A phenylalanine set in a loop, just past a valine and a threonine, is the most distinctive residue of this site on an AraC family transcriptional regulator from Sphingomonadales. Beside it lie strands bearing leucines, arginines and an aspartate, and the end of the target chain. The binder is a nanobody.

Target sequence: MRIEPEAVEAMRARSAIPRARRPWLPLLNAVLSLGEGRAELLRHSERAWASVTFSGSRHSIALAFSGAEAVAAGERFIAVLPEHEFAISRQLVADAAVTAVTHELLPEPRLTVEVEMLLLEEG

Starting nanobody: QLQLVESGGGLVQAGGSMRLSCAASGTISKYGIGWHRQAPGKQRELVAKILKDYTNYDDSVKGRFTISRDNTKNTVYLQMNSLKVEDTAVYYCAAVSVRSDIPDYWGQGTQVTVSS

The predicted pose of the binder on its target:
């Protein structure tokens, strides 16, 4: 049996976890993109959040920026995150805040940034 | 503490229109706002909500009701067109701070009565 490249992609798509089970993946990609590709993802956790009006999820994210150029990207990330307009399909980023920053100098410059985000499902 | 006051309710004939207002005591640009209603003997239900540019409506009011906000007046509106007797209820606005787990703030409600 010959397998065409498009069939390989179709087989991979059928085996992929449904997007509803991993709604956080587009978020993490958008956050890492805001870090200019210079961030290492250290931790991510998610918990449900709801009010009588809205429902969604609260995300805690920790990033590291190692080296002088990465630290500069991290400083830009911190500055722009609260007002950044995320464009994530079917999700509204209702809030994004930096909750902690740690800056280490040795053995190389390293900036650790902790973020809290609130995602609401567009319904 | 944010305070909300609804106004604009009253008696209207079926097929008519009415605009409700929700005036806030402070800046509402950081809040998500919802209009809810409660008919006699029923549970309170969400009718429309707005956060930033996102709006959403219950299926029973889509195409007839429009939620909007004016941040310079700290006011949210509910324009209700093609009213039905089934829309009779007390209408409440609610504000939710998305930065914290602070409970929703609620107005005291305004009565809307739709007669046939």
């Amino acid at each position: 049996m010959r397998i065409e490249p498009e069939a390989v992609e179709a087989m991979r798509a059928r085996s992929a976890i449904p997007r509803a089970r991993r709604p956080w993946l587009p978020l993490l990609n958008a956050v890492l993109s805001l870090g200019e590709g210079r961030a290492e993802l250290l931790r991510h956790s998610e918990r449900a959040w709801a009010s009588v009006t809205f429902s969604g999820s609260r995300h805690s994210i920790a990033l590291a920026f190692s080296g002088a150029e990465a630290v500069a990207a991290g400083e830009r990330f911190i500055a722009v995150l609260p007002e950044h307009e995320f464009a994530i399909s079917r999700q509204l980023v209702a809030d994004a805040a930096v909750t902690a920053v740690t800056h280490e100098l040795l053995p190389e410059p390293r900036l650790t940034v902790e973020v809290e985000m609130l995602l609401l499902e567009e319904g | 503490q944010l305070q909300l006051v609804e106004s604009g309710g009253g008696l209207v004939q079926a097929g008519g229109s009415m605009r409700l207002s929700c005036a806030a005591s402070g800046t509402i640009s950081k809040y998500g706002i919802g209009w809810h209603r409660q008919a006699p003997g029923k549970q309170r239900e969400l009718v429309a909500k707005i956060l930033k540019d996102y709006t959403n409506y219950d299926d029973s009011v889509k195409g007839r009701f429009t939620i909007s906000r004016d941040n310079t007046k700290n006011t949210v509106y509910l324009q209700m067109n093609s009213l039905k007797v089934e829309d009779t209820a007390v209408y409440y606005c609610a504000a939710v701070s998305v930065r914290s787990d602070i409970p929703d703030y609620w107005g005291q409600g305004t009565q809307v009565t739709v007669s046939s």

Every complex described here is modelled, and every outcome is predicted from those models rather than measured. Residues are numbered sequentially along each chain, without an antibody scheme. Each variant is compared with its parent, the best design up to that point.

The first variant changes Val98 to Ile in CDR3, where the valine rests against target Ala94 and Leu118. Predicted affinity holds level, and the parent stays. Isoleucine keeps both contacts, reaches target Asp95 and forms a backbone hydrogen bond to Arg58, while binder Lys52 loses its bond to the backbone of target Val93. The gains and the loss may cancel.

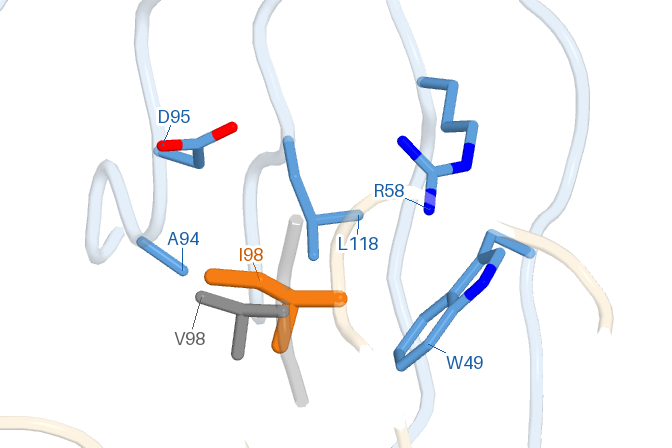
Val98 to Ile, with the old side chain gray, the new one orange, and target residues including Arg58, Ala94, Asp95 and Leu118 blue. These views use one predicted model apiece and draw its polar contacts as dashes; the text follows the consensus of the predictions, so the two can differ.

Two CDR3 changes come together next, Ala94 to Arg and Arg99 to Leu. The binder's alanine grazes target Thr53, and its arginine forms a salt bridge with target Asp95. Predicted affinity falls. The model cannot place this variant reliably, so crowding at position 94 and loss of the charge pair are only possible causes.

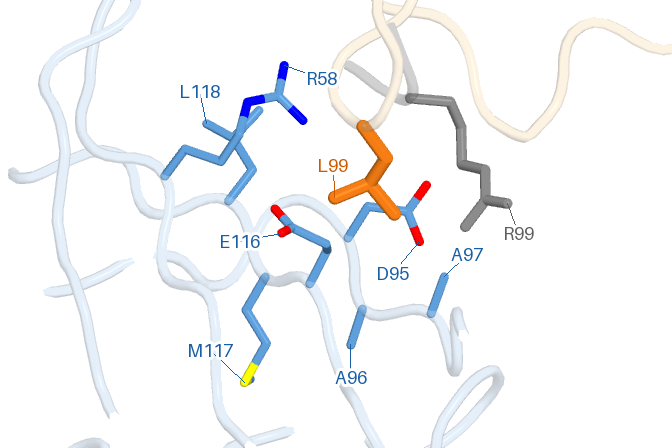
Arg99 to Leu, near target Arg58, Asp95 and Leu118.

In CDR2, Asn56 to His replaces a residue that only brushes the target's terminal Gly123. Predicted affinity rises sharply, and this variant becomes the parent. The histidine lies against Gly123, and elsewhere binder Asp104 gains a hydrogen bond to the backbone of target Val52. The ring may support the chain end better, although the new contacts seem modest for so large a gain.

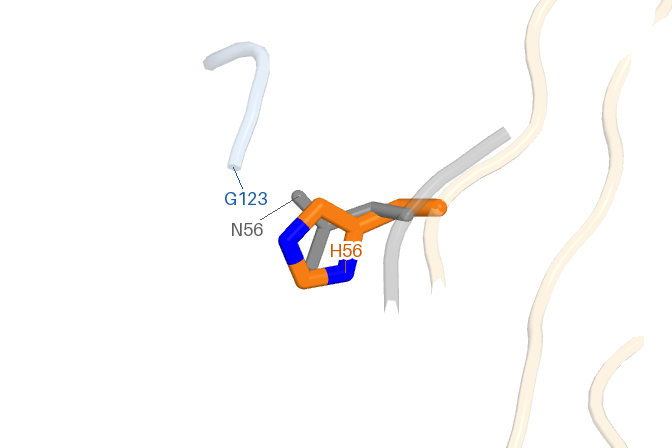
Asn56 to His, beside target Gly123.

Ile102 to Gly removes a CDR3 side chain that has no consistent contact with the target. The result is a rise in predicted affinity, and the change is carried forward. Glycine makes no lasting contact either, and binder Val96 parts from target Phe54, so the contacts do not explain the gain. Glycine's backbone freedom may let the loop settle more easily.

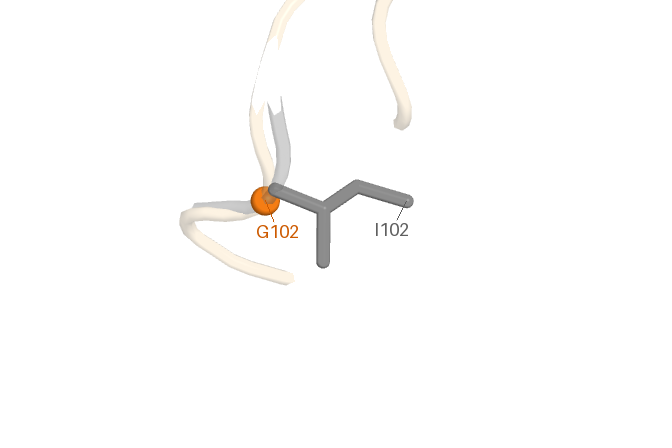
Ile102 to Gly, with no target residue near enough to be drawn.

Tyr54 to His in CDR2 is paired with Asp104 to Val in CDR3. The tyrosine lies on target Leu92 and Glu122 and hydrogen-bonds to the Gly123 backbone; the aspartate touches target Ser51 and Val52 and bonds to the latter's backbone. Predicted affinity falls steeply. Histidine still meets Leu92 and Glu122 but bonds to Glu122 instead, while valine retains only contact with Val52. Binder Lys52 also loses a bond to the backbone of target Ala94. Lost backbone bonds may be responsible, but the two changes cannot be separated.

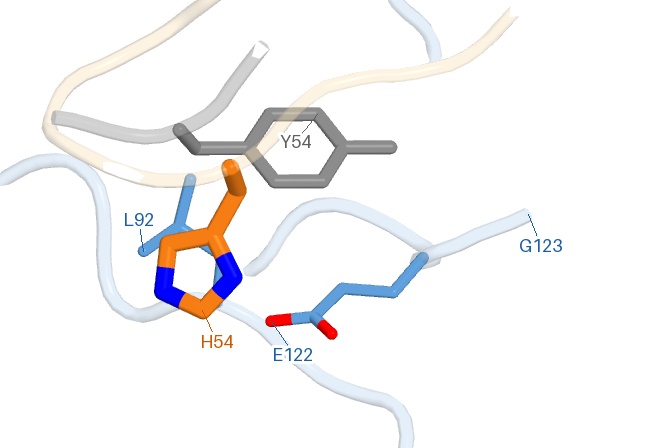
Tyr54 to His, with target Leu92, Glu122 and Gly123.

Another variant combines Lys49 to His with Tyr54 to Asn, both in CDR2. The lysine runs along target Thr53 and Phe54 and bonds to the Thr53 backbone, and the tyrosine engages target Leu92, Glu122 and Gly123. There is a large fall in predicted affinity, and no dependable binding arrangement emerges. Two shorter side chains may fail to reach the target's loop and chain end.

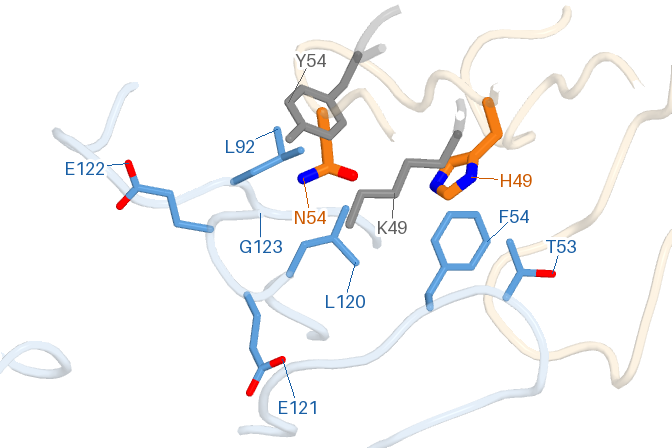
Tyr54 to Asn and Lys49 to His, near target Thr53, Phe54, Leu92, Glu122 and Gly123.

Gly32 to Ala in CDR1 and Ala94 to Thr in CDR3 each enlarge a small residue. The glycine makes faint contact with target Phe54, the alanine with target Val52 and Thr53. Predicted affinity rises, and both changes enter the parent. Binder Ala32 now sits against Phe54 and Thr94 against Val52. Binder Tyr54 also reaches target Phe54, and framework His36 moves its hydrogen bond from target Thr53 to the Val52 backbone. A closer fit around this loop plausibly outweighs the loss of binder Arg99's salt bridge and a Lys52 hydrogen bond, though neither change can be credited alone.

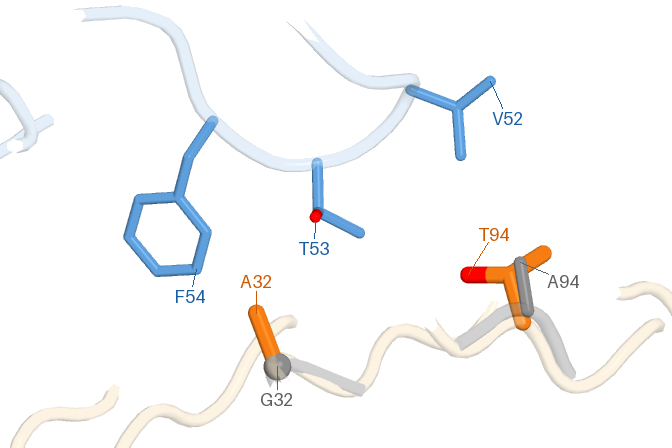
Ala94 to Thr and Gly32 to Ala, with target Val52, Thr53 and Phe54.

Lys49 to Tyr is then combined with Val96 to Leu. In this parent the lysine contacts target Thr53 and Phe54 and bonds to the backbones of Thr53 and Gly123, while the CDR3 valine meets target Trp49 and Ser51. Predicted affinity falls a long way. The nanobody shifts on the target, both new side chains press on Thr53 and Phe54, and the lysine's bonds vanish, as does binder His36's hold on target Val52. Added bulk probably displaces the loop from its seat.

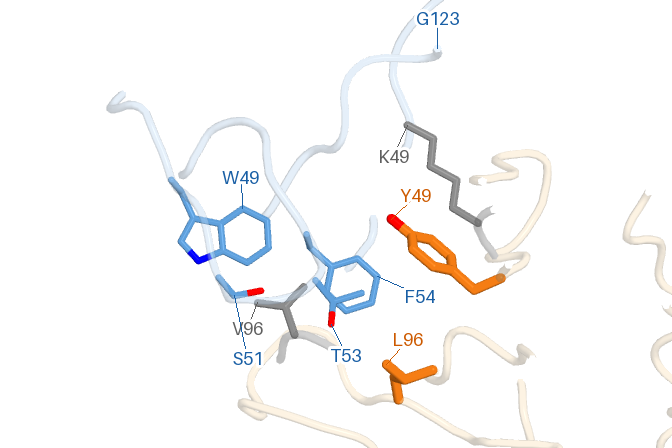
Lys49 to Tyr and Val96 to Leu, among target Trp49, Ser51, Thr53, Phe54 and Gly123.

Thr94 to Glu and Asp104 to Phe alter two binder residues that touch target Val52, the aspartate also meeting Ser51 and bonding to the Val52 backbone. Predicted affinity falls. The packing survives, but that backbone loses its hydrogen bonds from both binder Asp104 and His36. Phenylalanine cannot supply such a bond, and glutamate puts a charge beside a nonpolar side chain; either could account for the cost.

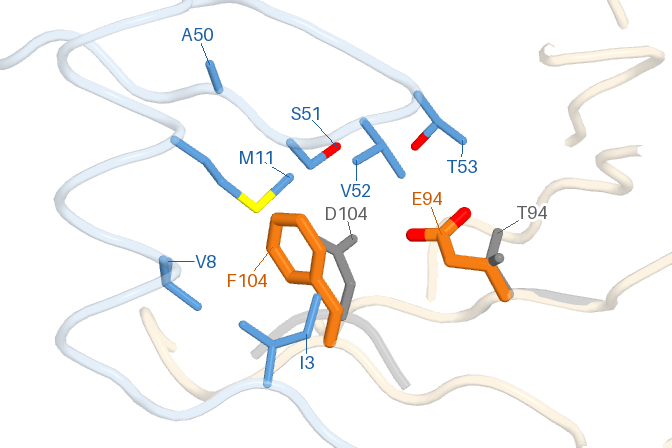
Asp104 to Phe and Thr94 to Glu near target Ser51, Val52 and Thr53, with the old binder laid onto the new pose.

Ile33 to Phe accompanies Tyr54 to Phe. The CDR1 isoleucine just grazes target Thr53, while the tyrosine contacts target Phe54, Leu92 and Glu122 and bonds to Gly123. Predicted affinity is essentially unchanged, and the parent is kept. Binder Phe33 remains marginal to the interface. The new ring at binder position 54 keeps Leu92 and Glu122 but gives up target Phe54 and the hydrogen bond, which suggests that the hydroxyl is dispensable.

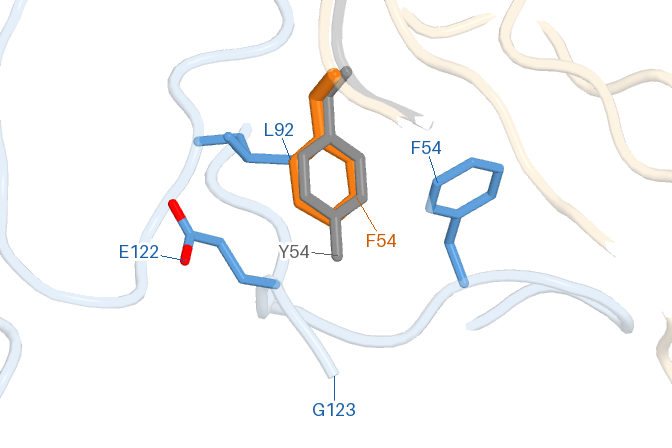
Binder Tyr54 to Phe, with target Phe54, Leu92, Glu122 and Gly123.

Val98 to Asn puts a polar group where the valine lies against target Ala94 and Leu118 and bonds through its backbone to Arg58. Here predicted affinity falls. Asparagine keeps the Arg58 bond and adds one to the backbone of target Ala94, but leaves Leu118. Since isoleucine keeps that contact and is tolerated, nonpolar packing on the leucine appears to be worth more than the extra bond.

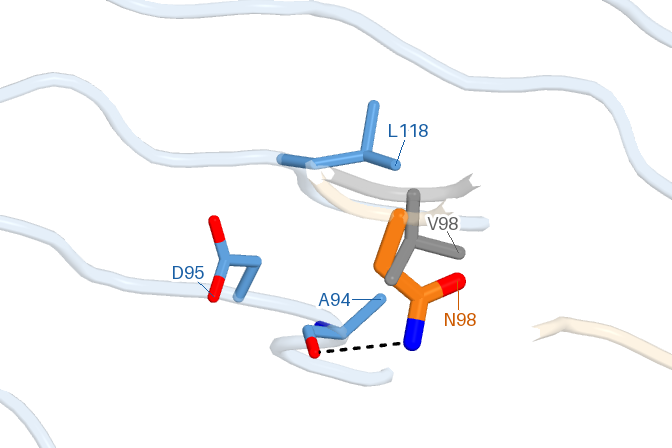
Val98 to Asn, beside target Ala94, Asp95 and Leu118.

Ile33 to Val with Tyr54 to Ser shortens both the residue that skims target Thr53 and the one spanning target Phe54, Leu92, Glu122 and Gly123. A fall in predicted affinity follows. The valine hardly touches the target, and serine reaches only Leu92. Binder Lys30 loses its salt bridge to target Asp95, and binder Thr94 leaves target Val52. The missing ring is a likely cause, though it is not isolated here.

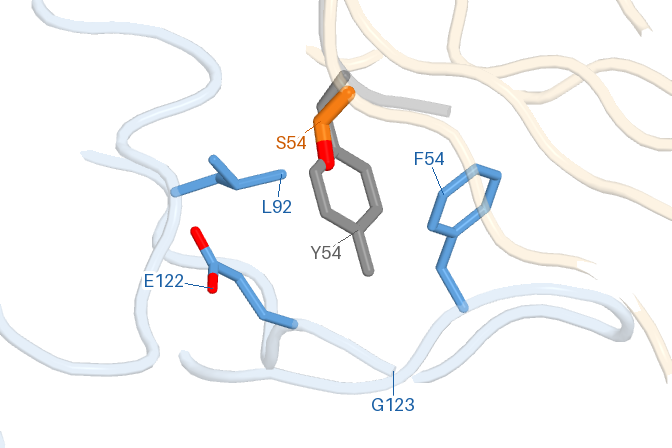
Tyr54 to Ser, with target Phe54, Leu92, Glu122 and Gly123.

Lys30 to Asn, at the CDR1 residue paired with target Asp95, is made along with Tyr54 to Lys, at the ring over target Leu92 and Glu122. Predicted affinity falls with this pair. Asparagine finds no stable partner, and the new lysine touches only Leu92. Binder Arg99 takes up a salt bridge with Asp95, which may offset one loss but cannot replace the ring.

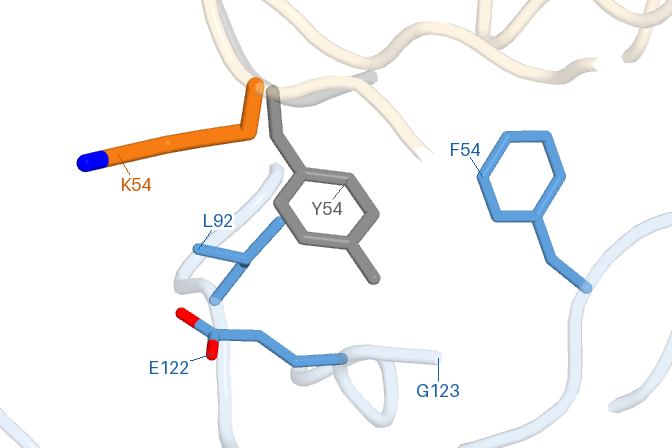
Tyr54 to Lys, near target Phe54, Leu92, Glu122 and Gly123.

Tyr54 to Gln changes only the residue that contacts target Phe54, Leu92, Glu122 and Gly123. Predicted affinity falls. Glutamine retains just Leu92, binder His36 separates from target Val52, and binder Lys49 loses its bond to Gly123. A flexible amide apparently cannot cover the surface that a flat ring does.

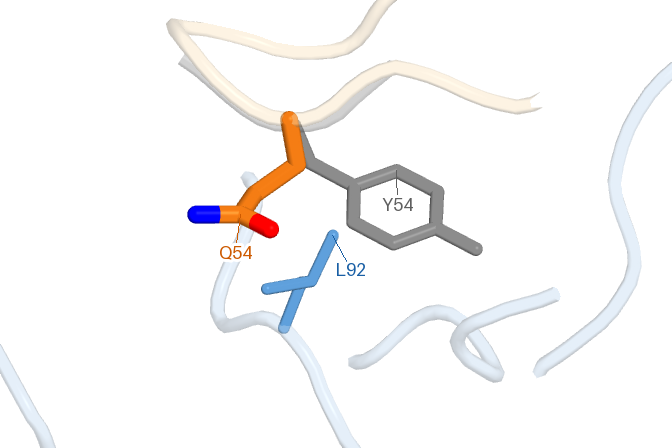
Tyr54 to Gln beside target Leu92, with the old binder laid onto the new pose.

Tyr54 to Lys is next made alone, replacing the ring at those same contacts while binder Lys30 stays. This produces a fall in predicted affinity. The lysine meets only target Leu92 and forms no salt bridge with Glu122, so shape seems to matter more here than opposite charge. This change is enough to explain the fall seen when it accompanies Lys30 to Asn, leaving the value of Lys30 unsettled.

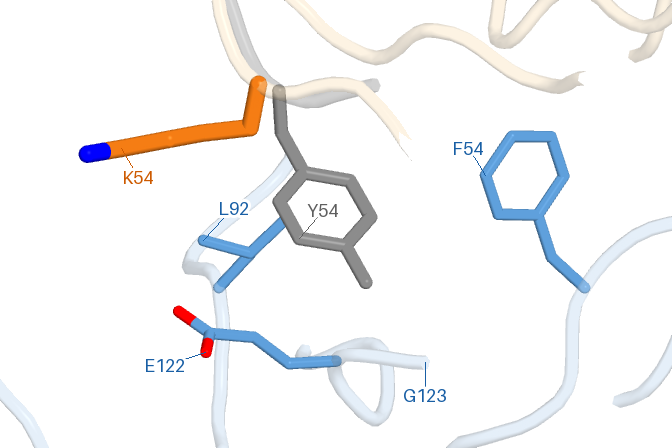
Tyr54 to Lys, with target Phe54, Leu92, Glu122 and Gly123.

His56 to Gln exchanges the ring resting on target Gly123 for an amide. Predicted affinity scarcely moves, and histidine is retained. Glutamine also lies against Gly123 and bonds to its backbone, while binder Lys49 loses its own bond there. Both residues extend farther than the original asparagine, so reach is probably what this position needs.

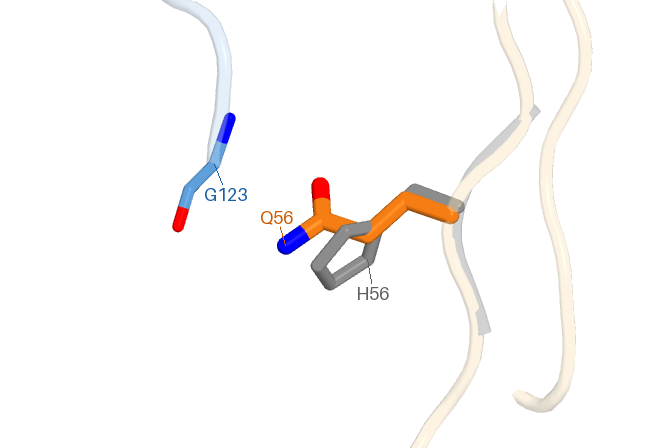
His56 to Gln, beside target Gly123.

Asp101 to Trp replaces a CDR3 residue that forms salt bridges with target Arg47 and Arg58. Predicted affinity stays about the same, and the change is not adopted. Tryptophan lies against both arginines and target Trp49, and binder Arg99 regains its bridge to target Asp95. Broad aromatic contact may compensate for the lost charge pairs.

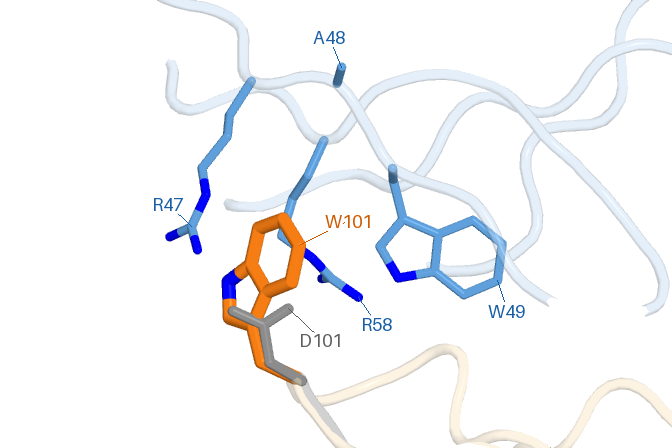
Asp101 to Trp, with target Arg47, Trp49 and Arg58.

Arg99 to His alters a side chain that, in this parent, only brushes target Arg58 and Asp95. Predicted affinity is steady, so the parent stands. Histidine touches Asp95 and hydrogen-bonds to it, perhaps adding little because binder Lys30 already pairs with that aspartate.

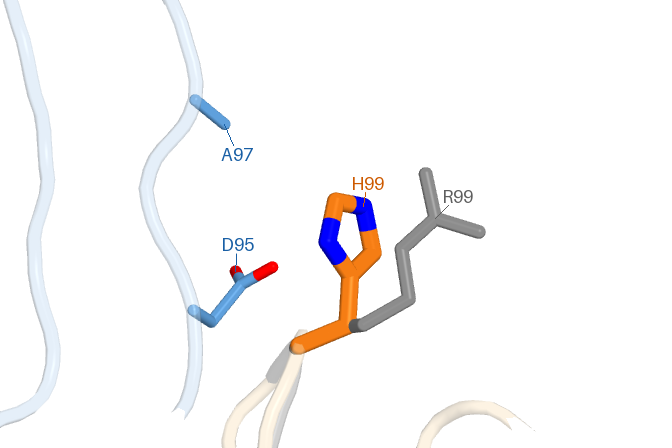
Arg99 to His, near target Asp95 and Ala97.

The best design overall carries Gly32 to Ala, Asn56 to His, Ala94 to Thr and Ile102 to Gly. Its predicted affinity is far above that of the starting nanobody, and its interface is modelled with confidence.

Final nanobody: QLQLVESGGGLVQAGGSMRLSCAASGTISKYAIGWHRQAPGKQRELVAKILKDYTHYDDSVKGRFTISRDNTKNTVYLQMNSLKVEDTAVYYCTAVSVRSDGPDYWGQGTQVTVSS

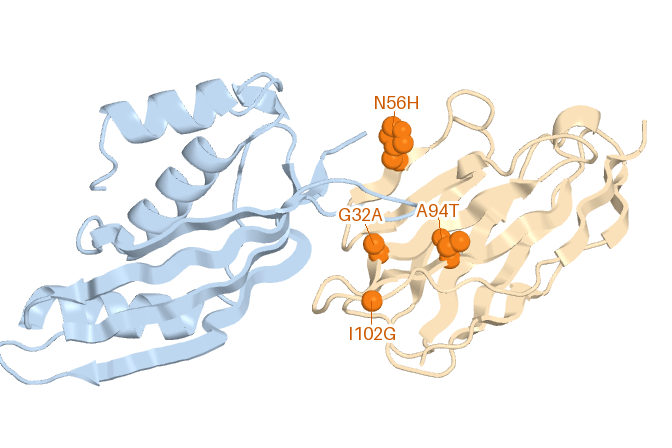
The whole final complex, with the target pale blue, the binder pale orange, and side chains that differ from the start as orange spheres.

The predictions favor a binder that fits closely around the target loop from Val52 to Phe54 and hydrogen-bonds to its backbone. Compact side chains at binder positions 32, 94 and 96 provide packing alongside Leu51 and Trp106, while His36, Lys49 and Asp104 provide the bonds. Toward the target's chain end, they favor a tyrosine or phenylalanine ring at binder position 54, over target Leu92 and Glu122, and histidine or glutamine at 56 to reach Gly123. In CDR3 they favor valine or isoleucine at 98, against target Leu118, and glycine at 102, with room for histidine at 99 or tryptophan at 101.

The clearest changes to avoid are a nonaromatic polar residue at binder position 54 and asparagine at 98. Predicted affinity also falls with long charged residues at 94, leucine at 96 or 99, or replacement of Lys49 or Asp104, although each of those cautions rests on changes made in pairs.